User: The target is a DUF3168 domain-containing protein from Bacillota.

Target sequence: MIDINAEAEKSLGDVKCKAVFQYPKNFNNLPIISYYTVTECGGFYADNGESIQDGHIQIDIWAEIPKECSDLAAEVNEVMTKDSWVREMSMDVPENDKKIYHKTMRFQKYFTL

Starting binder: SPESYEEAEELAKSFVRELAPDLAGHADRIVASMEGLPLYLFTEEQLREMARQTIANFRRRLRAGRLLNQ

Backbone model:
């Protein structure tokens, strides 16, 4: 069985930004990226674990400057696409703190065992 | 903008039915794939865009046979 979080961490290794599992402990040092596995809701079937594994990952980006946030999103998209992830979603997320810009993205990849 | 998560979900389902009438019977399943996103924070236009993206993903998965191989 493939560790989907570890694969995402590996794919993000060339992104020039700190990446943390699941959620940042604080937002004192922006920009920052998080990654974590999401499940397919709504009754989608999962592949068997011996031949093909279907991985879904969410990546969140926080930055203090809008261009920095969009540039990081482009960099994330580039490294994930290079590693054969398919982008499922990209949306700007409103934040109460007007000095924080937040983008959430989802990627999907099939892994051959 | 919707005022609750439930209201946001129902609005997203209505967009799925509008944008992809052929998939209307799958609206609940399609919107369930948005789980974990703060739907109540999004504008109506953002929810419509999310519906477009999730519809596209659902169609891609159907073509790959993943949703029909049970």

Model: Every structure and binding outcome here is a computed prediction, not a measurement.

User: Binder E35 touches target C41 and hydrogen-bonds through its backbone to R106, while binder Q53 meets target M89 and the S90 backbone. Up, down, or flat: how does E35->L + Q53->N affect binding?

Model: Sharply down, as predicted, with no reliable placement of the binder. The shorter asparagine may fall short of target S90, but either mutation could be responsible.

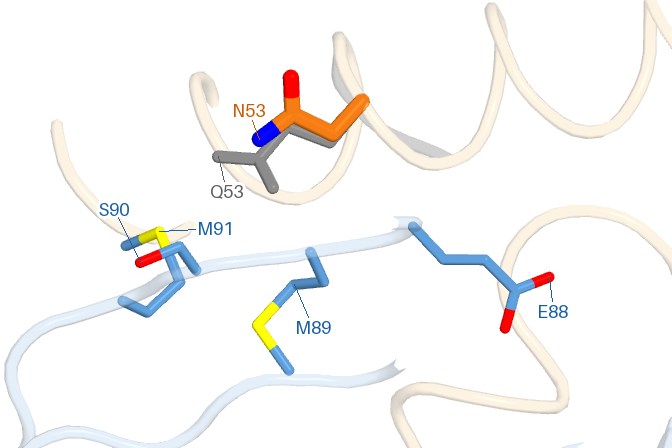
Q53->N is overlaid on the parent's pose, with the old side chain gray, the new one orange, and target E88, M89, S90 and M91 blue. Only one of the repeated predictions is pictured each time, with dashes for its possible hydrogen bonds; a bond that most other predictions lack is treated as absent in the text.

User: Binder loop residue L41 rests on target P94. What is the expected affinity change for L41->I?

Model: A predicted decrease, and the binding mode becomes uncertain. Isoleucine is similarly hydrophobic, so its branching nearer the backbone probably fits less well.

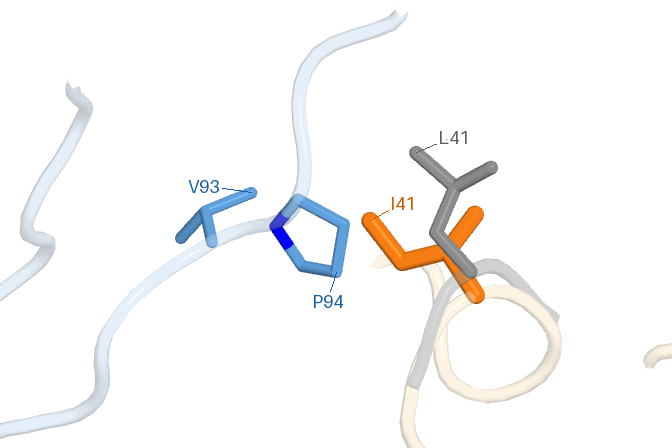
L41->I is shown beside target V93 and P94.

User: Binder R61 forms salt bridges with target E40 and D54, hydrogen-bonds to H56 and Y110, and touches F44. With L41->Y + R61->N, which also alters the P94 contact, is the binder less sticky?

Model: Yes, less sticky in the model, with no dependable pose. Losing the positive charge is a plausible cause, though the bulkier tyrosine may contribute.

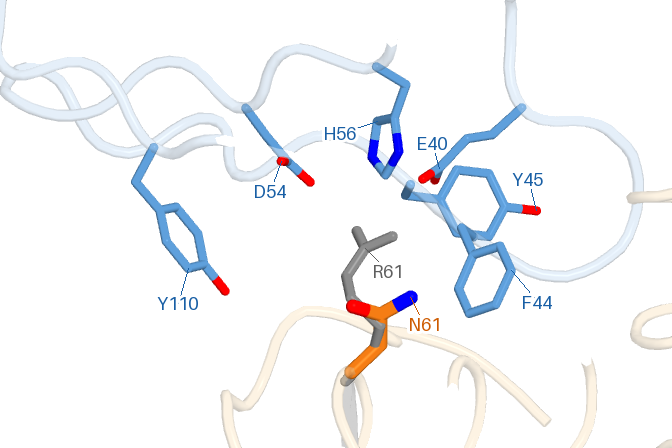
R61->N is shown with target E40, F44, D54, H56 and Y110.

User: Binder A64, in helix 3, grazes target Y110. Does A64->D send binding up, down, or leave it flat?

Model: Up, by prediction, so this candidate becomes the parent sequence. D64 makes no stable target contact, and binder R60 loses its salt bridge to target E88, so the contacts don't explain the gain.

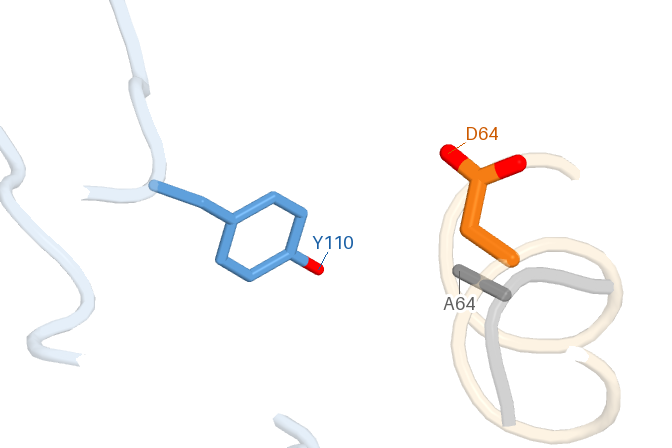
A64->D is shown beside target Y110.

User: Binder L37 lies against target M89 and R106, and binder L62 against target F44. What affinity change is expected for L37->Q + L62->G?

Model: A large predicted decrease, without a credible docking. Glutamine adds polarity, while glycine removes packing and may loosen helix 3. Either could hurt.

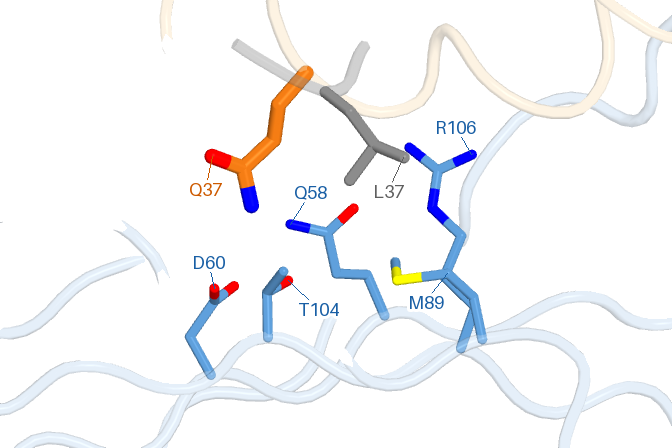
L37->Q is overlaid on the parent's pose near target M89, T104 and R106.

User: Binder R60 touches target V86 and hydrogen-bonds to Q108, while binder R61 pairs with target E40 and D54. Does R60->L + R61->G make the binder less sticky?

Model: Yes, much less in the prediction, and no pose is trustworthy. Removing both arginines probably strips helix 3 of its polar anchors.

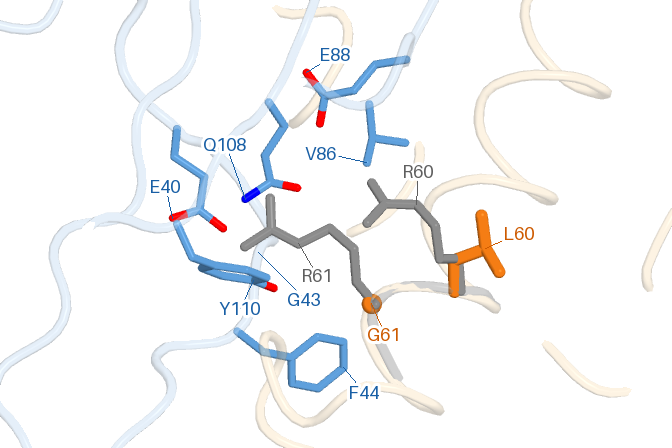
R60->L + R61->G is overlaid on the parent's pose near target E40, F44, V86 and Q108.

User: Binder L68 brushes target N48 and Y110. Up, down, or flat for R61->Q + L68->K, which also replaces the salt-bridging arginine?

Model: Down, in the model. The pose shifts, Q61 only skims target E88 and Y110, and K68 finds no lasting partner. Binder R29 also loses its hydrogen bond to the target G43 backbone. Neutral glutamine cannot form salt bridges, which may contribute.

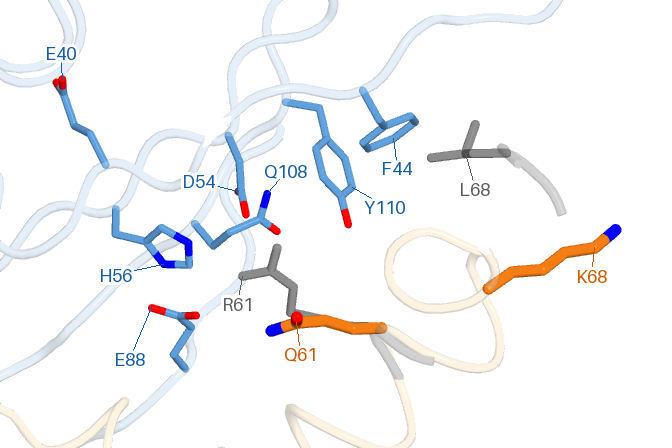
R61->Q + L68->K is shown with target E40, D54, E88 and Y110.

User: Binder A32 sits against target C41, and binder F58 against target F44. How is affinity expected to change with A32->S + F58->R?

Model: Probably a decrease, though the prediction is uncertain. Neither new residue holds a contact, and the binder's R29 bond to target G43 goes, although binder R60 regains target E88. Both positions may prefer nonpolar side chains.

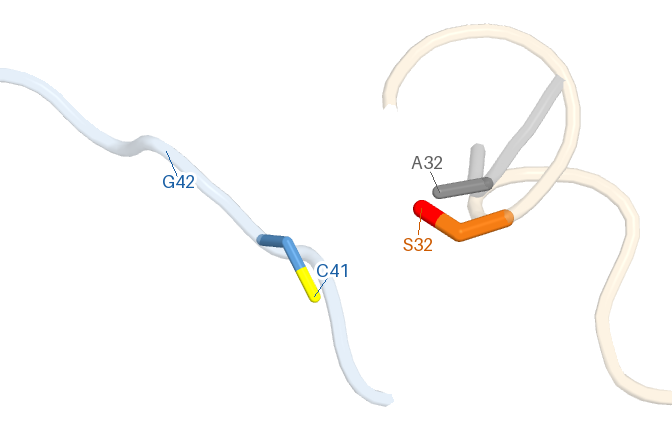
A32->S is shown beside target C41 and G42.

User: Binder Q53 hydrogen-bonds to the target S90 backbone, and binder R61 bridges to target E40 and D54. Is Q53->F + R61->V less sticky?

Model: Yes, far less, as modelled, with no convincing pose. Neither hydrophobic side chain can make those polar bonds, a likely reason.

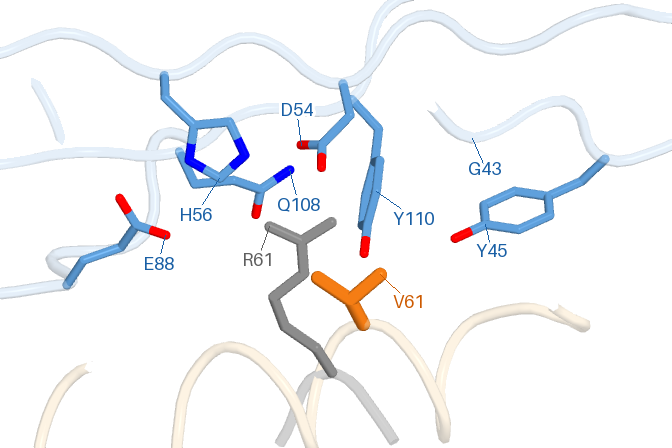
R61->V is shown with target D54, H56 and Y110.

User: Binder F42 covers target V93 and P94, while binder L68 lightly meets target N48 and Y110. Is binding up, down, or flat with F42->D + L68->V?

Model: Far down, by prediction, and the placement is unresolved. A charge facing that hydrophobic patch seems costly, although this pair doesn't isolate it.

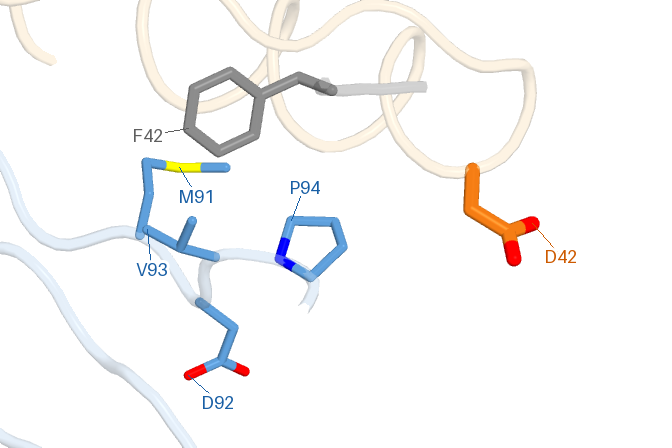
F42->D is overlaid on the parent's pose near target V93 and P94.

User: Binder L37 contacts target M89 and R106, and binder M50, in helix 3, contacts target M91. What is the expected affinity change for L37->F + M50->L?

Model: A large predicted increase, making this the parent sequence. F37 additionally reaches target M91 and T104, and L50 touches both methionines. Binder G36, P38 and T54 gain contacts with target Q58, V93 and M89 respectively, though binder R29 loses its G43 bond. Fuller coverage of the target's hydrophobic strand surface probably helps, but neither mutation can be credited alone.

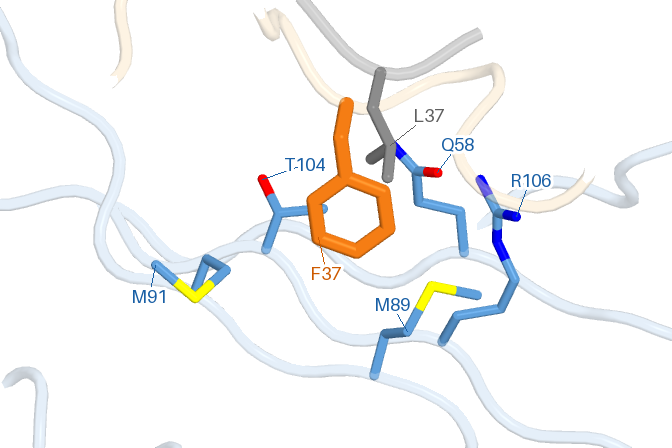
L37->F is shown with target M89, M91, T104 and R106.

User: Binder E49 just reaches target M91, and binder R60 engages target V86 and Q108. Does E49->R + R60->Y reduce stickiness?

Model: Yes, greatly, in the prediction, leaving no reliable pose. Tyrosine may not reproduce arginine's flexible reach, and the charge reversal could also matter.

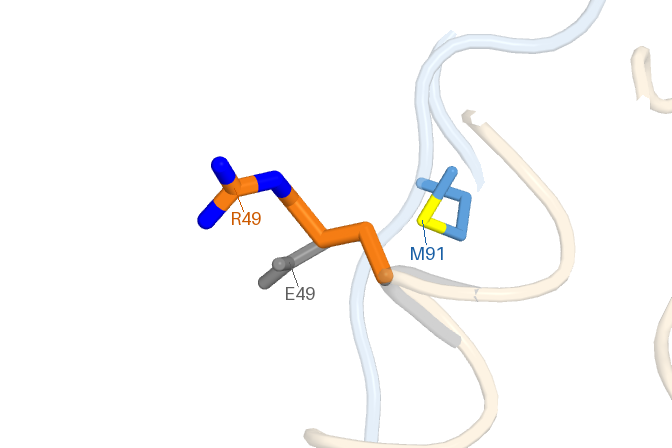
E49->R is overlaid on the parent's pose beside target M91.

User: Binder D64 now touches and hydrogen-bonds to target Y110, while binder R60 keeps the same partners. Up, down, or flat for R60->T + D64->E?

Model: Steeply down, as modelled. E64 retains target Y110, but T60 has no steady partner. Binder F42 and Q46 lose target M91, and binder G36 loses Q58, although F37 gains V93. Threonine's short reach is the likelier cause, though it isn't isolated.

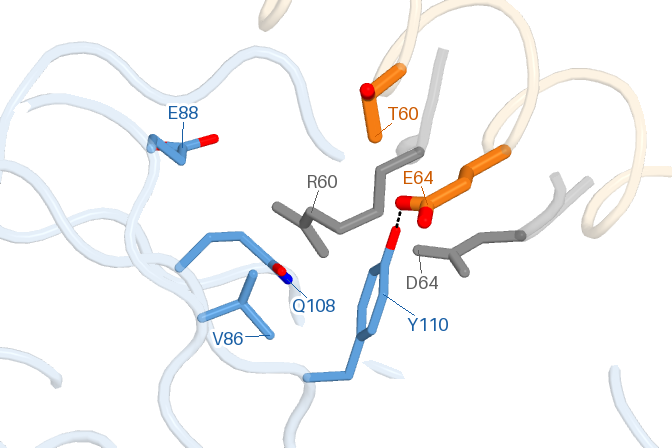
R60->T + D64->E is shown with target V86, Q108 and Y110.

User: Binder L68 now lies against target G43 and Y45, with a backbone-to-backbone hydrogen bond to G43. What affinity change is expected for L68->S?

Model: None to speak of is predicted, so the parent sequence stays. S68 keeps that bond and the Y45 contact, though binder G36, L41 and F42 lose contacts. A backbone interaction plausibly tolerates a smaller side chain.

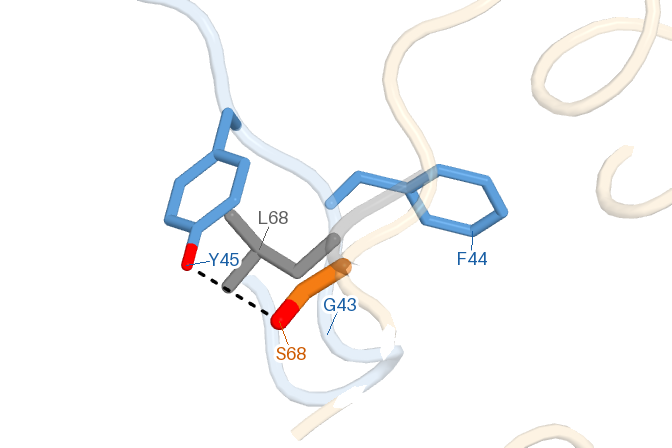
L68->S is shown beside target G43, F44 and Y45.

User: Binder E35 bonds through its backbone to target R106, and binder F37 spans target M89, M91, T104 and R106. With E35->R + F37->L, is the binder less sticky?

Model: No, it is predicted to be stickier, and becomes the parent sequence. R35 keeps the backbone bond and touches target C41, while binder L62 meets target F44. L37 retains only M89 and R106, and binder G36, P38 and F42 shed contacts. Arginine may suit this acidic target, but the two effects aren't separated.

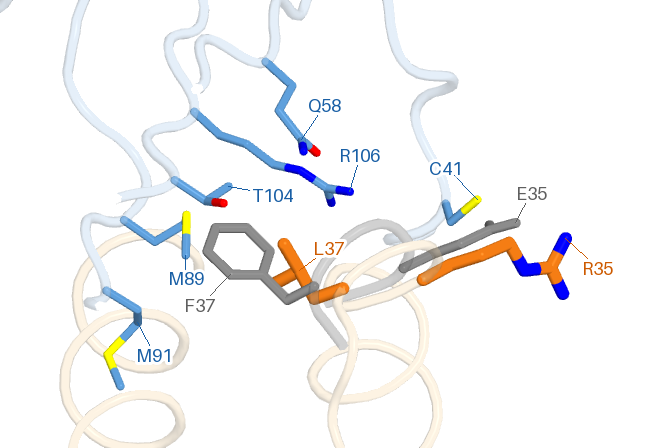
E35->R + F37->L is shown with target C41, M89, M91 and R106.

User: Binder L37 touches target M89 and R106, and binder L50 touches target M89 and M91. Does L37->R + L50->F move binding up, down, or neither?

Model: Far down, in the prediction, with no dependable pose. Arginine may repel target R106, and phenylalanine may crowd the methionines.

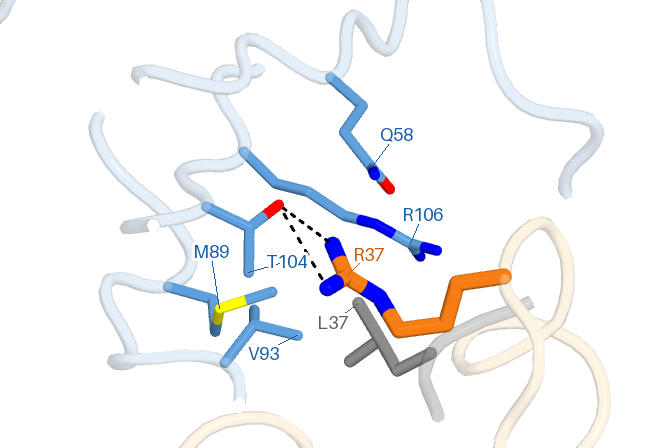
L37->R is shown with target M89, T104 and R106.

User: Which design ranks best overall?

Model: The one carrying E35->R + M50->L + A64->D, predicted to bind far better than the start, with a confidently modelled interface: SPESYEEAEELAKSFVRELAPDLAGHADRIVASMRGLPLYLFTEEQLRELARQTIANFRRRLRDGRLLNQ

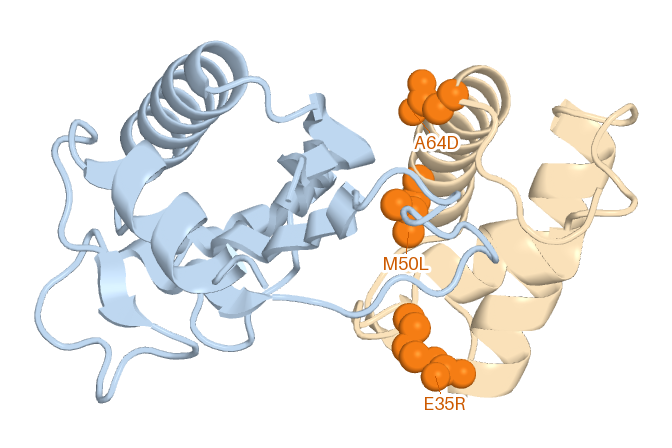
The whole complex shows the target in pale blue and the binder in pale orange, with side chains changed from the start as orange spheres.

User: What does this target want from a binder?

Model: The predictions favor hydrophobic side chains on three patches: binder L37 and L50 over target M89 and M91, binder L41 and F42 at target V93 and P94, and binder F58 and L62 against target F44.

They also favor long polar side chains on helix 3: R61 for target E40 and D54, R60 for target Q108, and Q53 for the target S90 backbone. Binder D64 is preferred over alanine near target Y110, R35 features in the best combination, and position 68 tolerates serine.

They argue against shortening binder R60 or R61, putting polar or charged residues on the hydrophobic patches, and using isoleucine at binder position 41. Most mutations come in pairs, so most single-position preferences remain inferences.